The binder covered a patch of the target, a DUF4440 domain-containing protein from Actinomycetota, where an alanine-rich helix ran beside a glycine-rich loop. The binder was a nanobody, numbered here sequentially along its chain. All structures and outcomes were computed rather than measured, so real binding may differ.

Target: MDTEATRQLVQRFLEARAANDAGAMTALLSEDASWYPPPSMGIGPFEGRDAAVAALAGGAIGKVLDVDTIERTLHKIIADGDTAVALQRVTGKIRKGGDYRNEYAWVYTCQDGKITRLDEYADSLYAARAFGLVTS

Starting nanobody: QVQLAESGGGLVQPGGSLRLSCSASGGIDDIFYQGWYRQAPGKQRELVASIMFGKKDYTNYADSVKGRFTISRDNVEKRVYLEMNNLKPEDTAVYYCNAVDLRRQYWGQGTQVTVSS

Structure prediction before any mutation:
């Protein structure tokens, strides 16, 4: 895909995520699309479009954050060829108490007008501690 | 650890009905997605129907089964059902239950559905 097509596709996907629109997200992903959270967190991967959309639409994050409080601030999108990186801040309330704030890089791989892979990077130590995932 | 078991498969004539059941056991507290997939000989496994748990449940169906198949769940019994009506020979496949939690995906061993005269 050319760079501008990749940028526009990812922008549409970010809009679908912001709206928590599972149907719109499904339409933008290839059937085999997969989401890879930071490996050390022990979350995912979520392989296949429907599992990935379910996880992205709040199914995964809703186990640890109150989804009605989640705010995402897009800093920029960097696109080159079939790849785009979205840099964003996420804030929200932790279900067990406290505030969550983290910085994310999401790497989108695209092919044939669809997103085929989402790789997530963040301060994973902070996230794992905030979510109660690393004590054992 | 989540363990899945399918039941309800079998041999049925065209136009007939079957109900598949998927039971889940083990540490099942955080499952947020369950689905039914099928695989016919020489073909890739494909989604048949799915249900995503959230503030609202979201169901999805393959175009080939819309209007004929219905996915549902029973949170008390920890079961997911696939009601299959007006079955056709092209529905013949091994049907697999799938579940997803925060850590991984789980698959059952499959149940055979055969639609033949």
């Amino acid at each position: 895909m050319d760079t501008e097509a990749t940028r526009q596709l990812v922008q549409r996907f970010l809009e679908a995520r912001a709206a928590n629109d599972a149907g719109a997200m499904t339409a933008l992903l290839s059937e085999d699309a997969s989401w890879y959270p930071p490996p050390s967190m022990g979350i995912g991967p979520f392989e296949g479009r429907d599992a990935a959309v379910a996880a992205l639409a709040g199914g995964a994050i809703g186990k640890v954050l109150d989804v009605d409080t989640i705010e995402r601030t897009l800093h920029k999108i960097i696109a080159d060829g079939d790849t785009a990186v979205a840099l964003q801040r996420v804030t929200g309330k932790i279900r067990k108490g406290g505030d969550y704030r983290n910085e994310y890089a999401w790497v989108y791989t695209c092919q044939d007008g669809k997103i085929t892979r989402l790789d997530e990077y963040a301060d994973s130590l902070y996230a794992a501690r905030a979510f109660g995932l690393v004590t054992s | 650890q989540v363990q899945l078991a399918e039941s309800g498969g079998g041999l049925v004539q065209p136009g007939g009905s079957l109900r598949l059941s998927c039971s889940a056991s083990g540490g099942i507290d955080d499952i947020f997605y369950q689905g039914w997939y099928r695989q016919a000989p020489g073909k890739q496994r494909e989604l048949v129907a799915s249900i995503m748990f959230g503030k609202k449940d979201y169901t999805n169906y393959a175009d080939s089964v819309k209007g004929r198949f219905t996915i549902s769940r029973d949170n008390v019994e920890k079961r997911v059902y696939l009601e299959m009506n007006n079955l056709k020979p092209e529905d013949t496949a091994v049907y697999y239950c799938n579940a997803v939690d925060l850590r991984r995906q789980y698959w059952g061993q499959g149940t055979q559905v055969t639609v033949s005269s």

In the starting model, the binder's F32 and Y33 (CDR1) and M52 (CDR2) lay against the helix around target A54, while framework N60 hydrogen-bonded to target D50. CDR3 followed the target loop from G44 to E47. This nanobody was the first working design.

## Round 1: F32R+M52F

F32R+M52F was predicted to weaken binding. The binder's F32 had covered target F46, A54, A55, G59 and A60, and M52 had met target A54 and A57. The variant could not be placed reliably. Arginine may have suited this nonpolar surface poorly, but the two effects could not be separated.

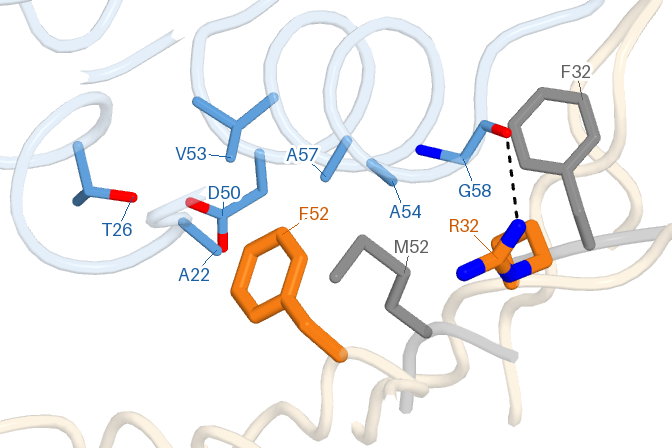
F32R+M52F near target D50, V53 and A54, with old side chains gray, new ones orange and target residues blue. The close-ups each come from a single predicted structure, whose polar contacts are dashed; the description keeps to bonds found in a majority of the models.

## Round 2: Y33R

Y33R came out behind in the prediction. The tyrosine had rested on target D50, A51 and A54, whereas the arginine variant had no dependable pose. A flat ring probably fitted this helix face better than a flexible cation, despite the nearby aspartate.

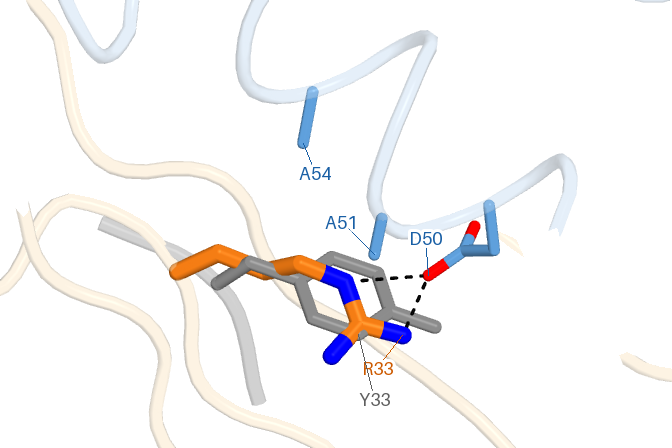
Y33R beside target D50, A51 and A54.

## Round 3: R103L

In CDR3, R103L was predicted to impair binding. The arginine had only grazed target G42, I43, G44 and L133, and the variant's placement was uncertain, so the contacts did not explain the loss.

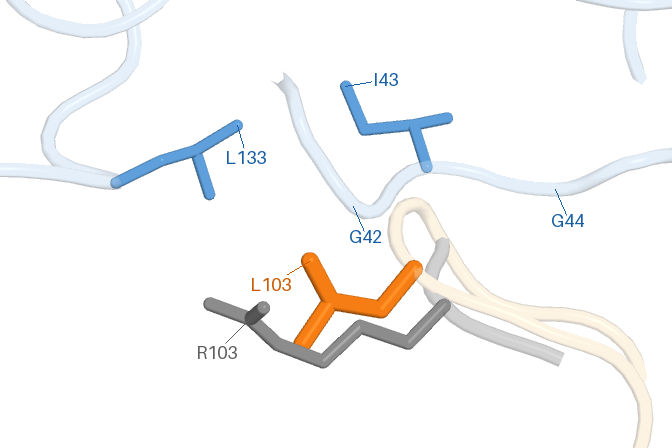
R103L beside target G42, I43, G44 and L133.

## Round 4: R103N

R103N also came out behind in the prediction, again without a reliable pose. Since neither a nonpolar nor a short polar residue could replace it, arginine's reach or charge may have mattered beside the target loop.

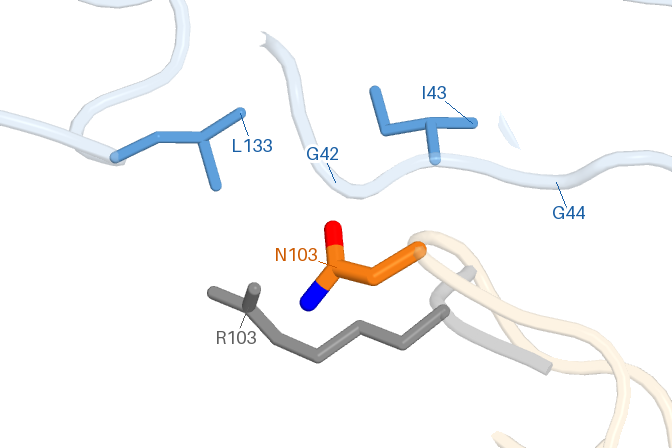
R103N with target G42, I43, G44 and L133.

## Round 5: F32M

F32M was predicted to strengthen binding and entered the working design. Methionine only brushed target A54, A55 and G59, where phenylalanine had packed broadly. Elsewhere, binder D30 gained a salt bridge to target K63 and binder V100 reached target A51, while binder L47 left target D50. The slimmer, more flexible side chain may have let its neighbors settle more favorably.

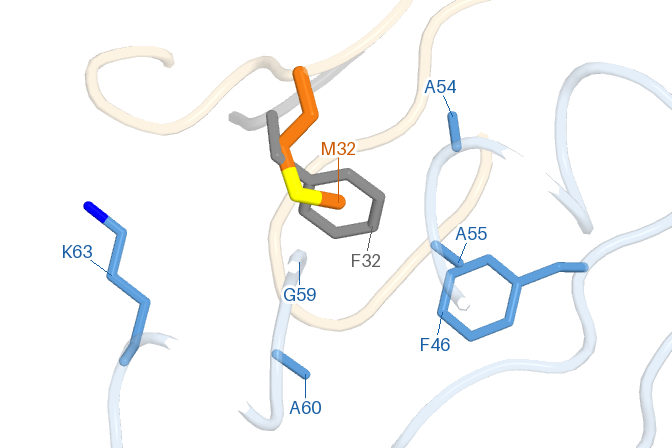
F32M among target F46, A54, A55, G59, A60 and K63.

## Round 6: Y33K+R103I

Y33K+R103I was predicted to destabilize the complex severely. Beforehand, binder Y33 lay on the helix, and binder R103 by now shared a backbone hydrogen bond with target G44. No trustworthy pose emerged afterward. Both positions had already proved sensitive, so either could have contributed.

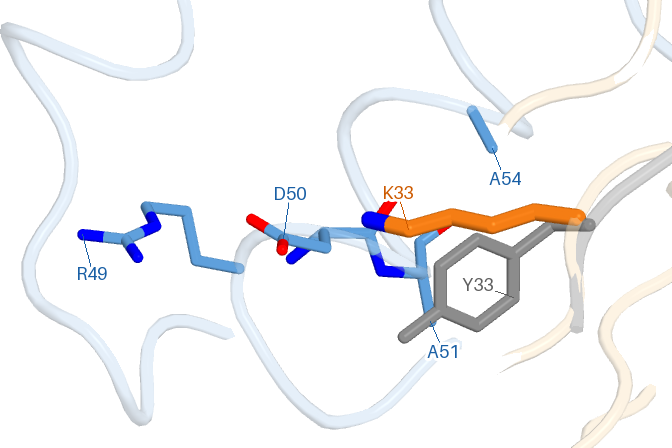
Y33K laid onto the earlier design's pose, near target R49, D50, A51 and A54.

## Round 7: Q105H

Q105H left predicted binding about the same and was not kept. Histidine preserved this CDR3 position's hydrogen bond to the backbone of target E47, but not its packing against target F46 and E47. Gains elsewhere, including binder M32 on target F46, may have offset losses such as the bond from binder R103 to target G44.

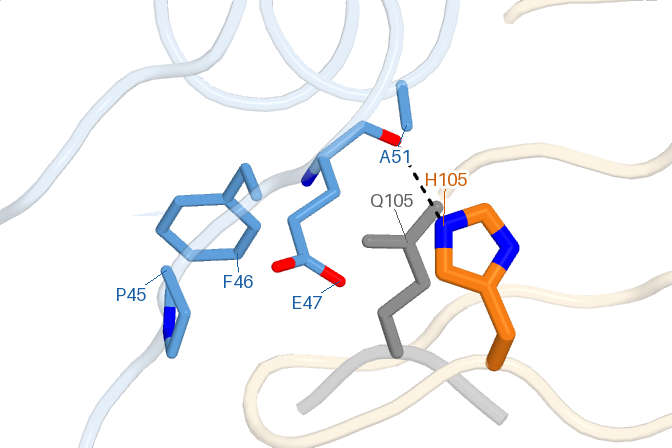
Q105H next to target P45, F46, E47 and A51.

## Round 8: K56R

The prediction was essentially unmoved by K56R, and lysine stayed. Neither side chain at this CDR2 position touched the target consistently, and the charge was conserved.

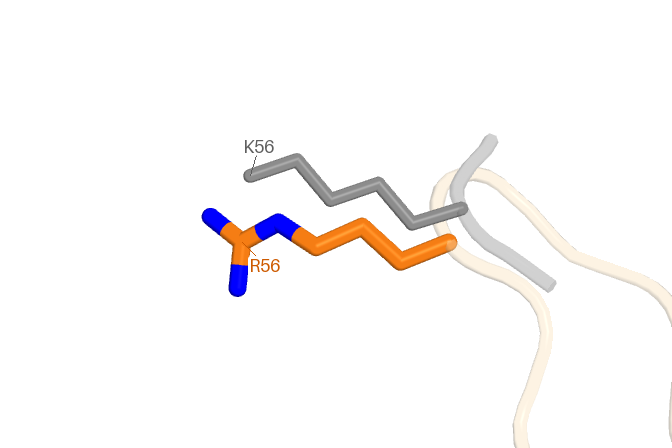
K56R, with no target residue close enough to be drawn.

## Round 9: S50G+V100I

S50G+V100I came out far behind in the prediction. The binder's S50, in CDR2, had hydrogen-bonded to target D50, and V100 had fitted against target F46 and A51. The variant's position was unresolved. Losing the hydroxyl, crowding the valine's site, or both could have been responsible.

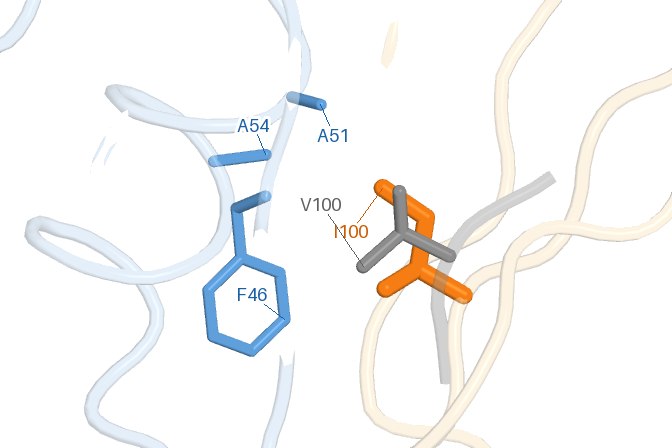
V100I near target F46, A51 and A54.

## Round 10: M52I

M52I was predicted to improve binding and was carried forward. Isoleucine retained methionine's contacts with target V53 and A54 and added target D50, while binder Y58 gained contact with target T26. A compact, branched side chain plausibly fitted the helix more snugly, with less flexibility to lose on binding.

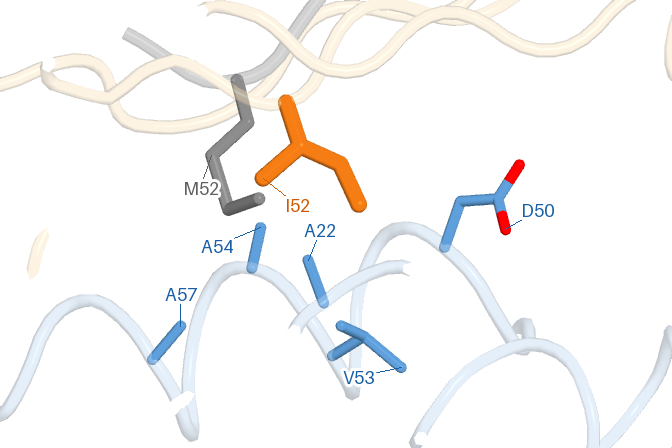
M52I with target A22, D50, V53, A54 and A57.

## Round 11: Y58R+V100L

Y58R+V100L was predicted to weaken binding greatly. The binder's Y58, in CDR2, had covered target A22, G23 and T26 on a neighboring helix, and V100 had met target F46 and A51. With two changes and no reliable new pose, the cause remained open.

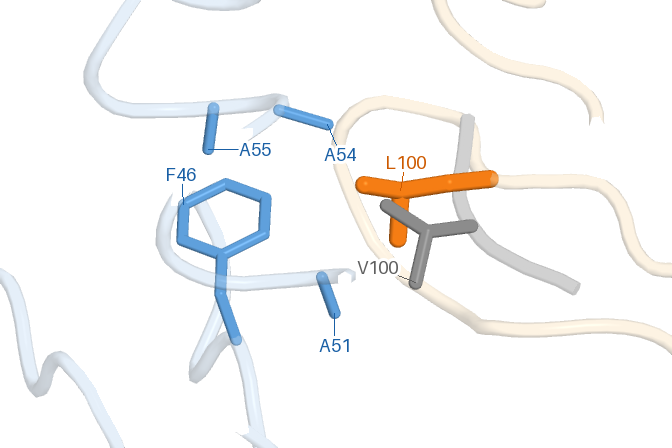
V100L near target F46, A51, A54 and A55.

## Round 12: V100L

On its own, V100L still came out far behind in the prediction. Leucine touched target F46 and A51 as valine had, but binder I52, Y58 and Q105 lost packing against target D50, T26 and E47, respectively. One extra carbon may have wedged the surfaces apart. This substitution could thus account for the previous round, leaving the effect of Y58R unknown.

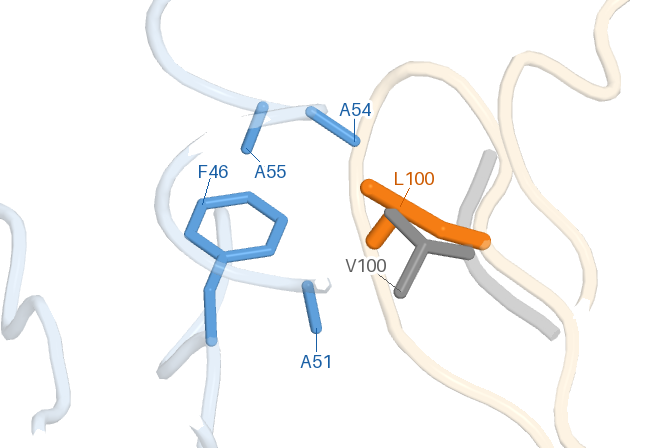
V100L alone, beside target F46, A51, A54 and A55.

## Round 13: L102E+R104F

The CDR3 pair L102E+R104F was predicted to stabilize the complex and joined the working design. Glutamate kept leucine's contacts with target A60 and K63, perhaps benefiting from the lysine's opposite charge, although no salt bridge appeared. Phenylalanine skimmed target G42 and F46, much as arginine had skimmed the latter, and binder Q105 gained packing against target F46. Neither substitution could be credited alone.

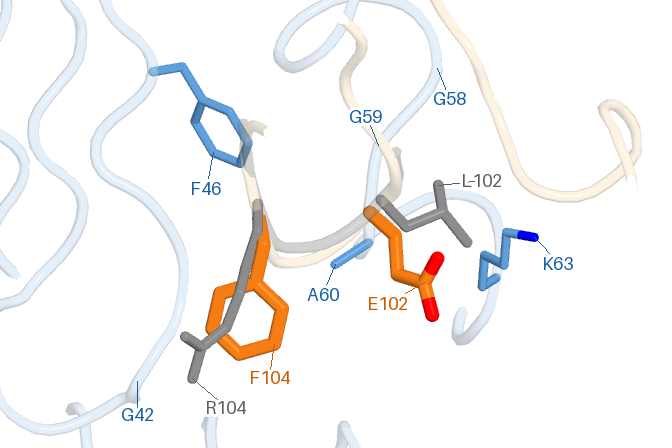
L102E+R104F near target G42, F46, A60 and K63.

## Round 14: S50H

S50H was predicted to impair binding sharply. Serine had nestled against target D50 and hydrogen-bonded to it, but with histidine no convincing pose was found. The ring was probably too bulky to reproduce that close polar contact.

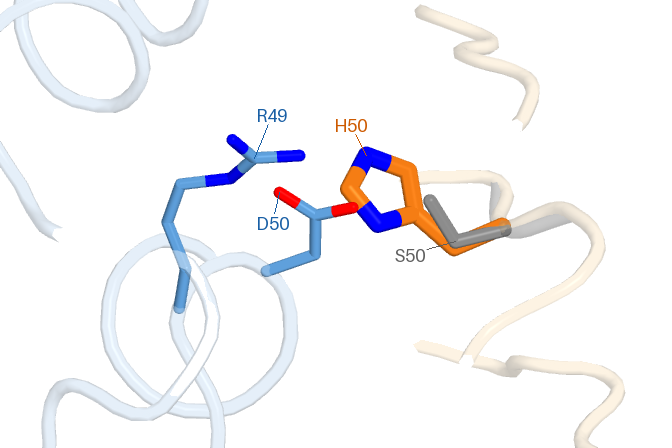
S50H laid onto the earlier design's pose, beside target R49 and D50.

## Round 15: N98K

With N98K, the design fell far behind in the prediction. The asparagine, at the base of CDR3, had lightly touched target A51, and lysine found no steady partner. Hydrogen bonds from binder Y58 to target T26 and from binder N60 to target D50 disappeared, suggesting that the long, charged side chain disturbed the interface indirectly.

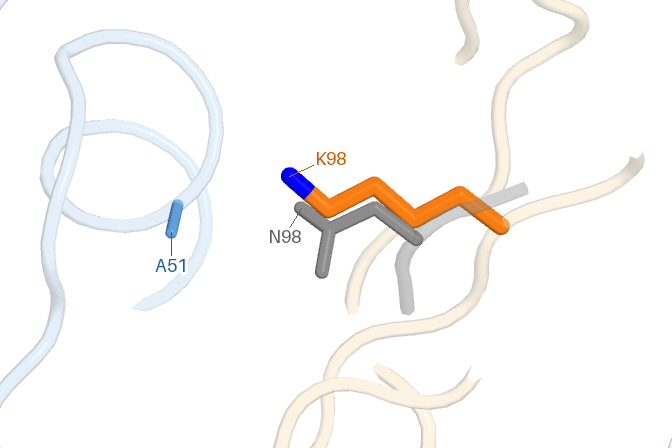
N98K near target A51.

## Round 16: Y33E+S50G

Y33E+S50G was predicted to destabilize the complex greatly. It removed a ring and a hydroxyl that had both met target D50, and left the pose uncertain. Repulsion between glutamate and that aspartate may have added to the cost.

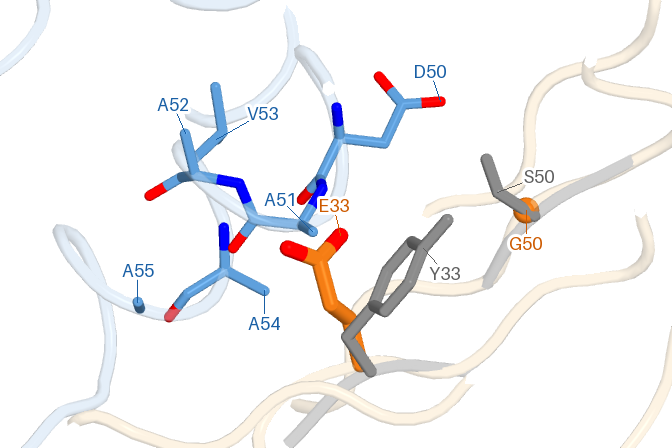
Y33E+S50G laid onto the earlier design's pose, along target D50 to A55.

## Round 17: S50Y+Y58D

S50Y+Y58D came out far behind in the prediction. The new tyrosine touched target D50 without serine's hydrogen bond. The new aspartate lost the contact with target G23 and the hydrogen bond to target T26 that binder Y58 had made. Binder I52 also lost its packing on the helix, possibly displaced by the bulk at binder position 50.

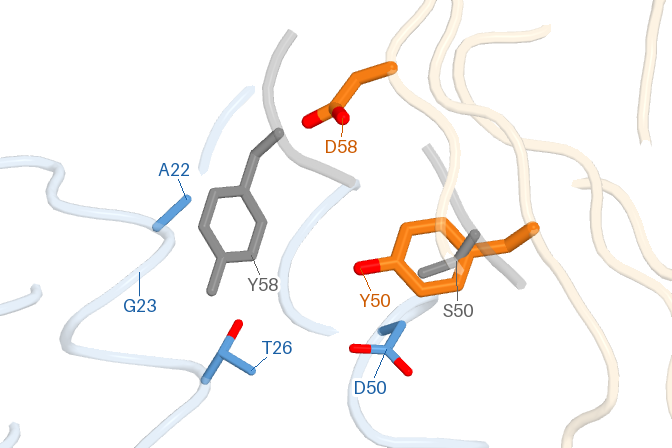
S50Y+Y58D with target A22, G23, T26 and D50.

## Round 18: F104Q

F104Q made no appreciable difference to predicted binding and was not adopted. Glutamine traded glancing contacts with target G42 and F46 for a hydrogen bond to the backbone of that glycine, suggesting that an aromatic ring was dispensable here.

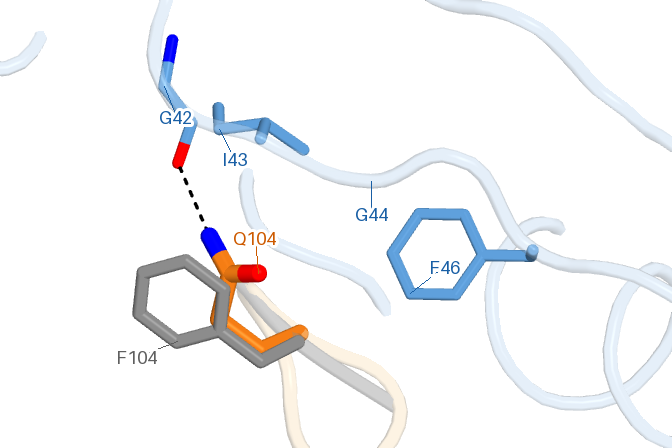
F104Q beside target G42, I43, G44 and F46.

## What the target favored

The best design carried F32M+M52I+L102E+R104F and came out far ahead of the start in the prediction, with a confidently modelled interface.

Final nanobody: QVQLAESGGGLVQPGGSLRLSCSASGGIDDIMYQGWYRQAPGKQRELVASIIFGKKDYTNYADSVKGRFTISRDNVEKRVYLEMNNLKPEDTAVYYCNAVDERFQYWGQGTQVTVSS

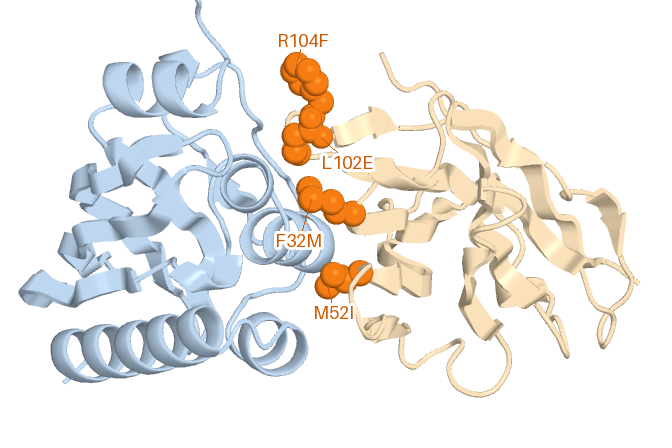
The final complex, with the target pale blue, the binder pale orange and the substituted side chains as orange spheres.

The predictions favored a close fit around target D50 and the adjoining helix face. On the binder, this meant aromatic Y33, branched I52, and hydrogen bonds from small S50 and from N60. Binder V100 fitted against target F46 and A51, and binder Y58 reached the neighboring helix. Along the target loop, binder R103 and Q105 bonded to backbone atoms.

Methionine was preferred to phenylalanine at binder position 32, and the acidic binder residues D30 and E102 lay beside target K63. Binder positions 56, 104 and 105 tolerated the substitutions tried. The predictions argued against larger residues at binder positions 50 and 100, charged residues at 33, lysine at 98, and replacing the arginine at 103.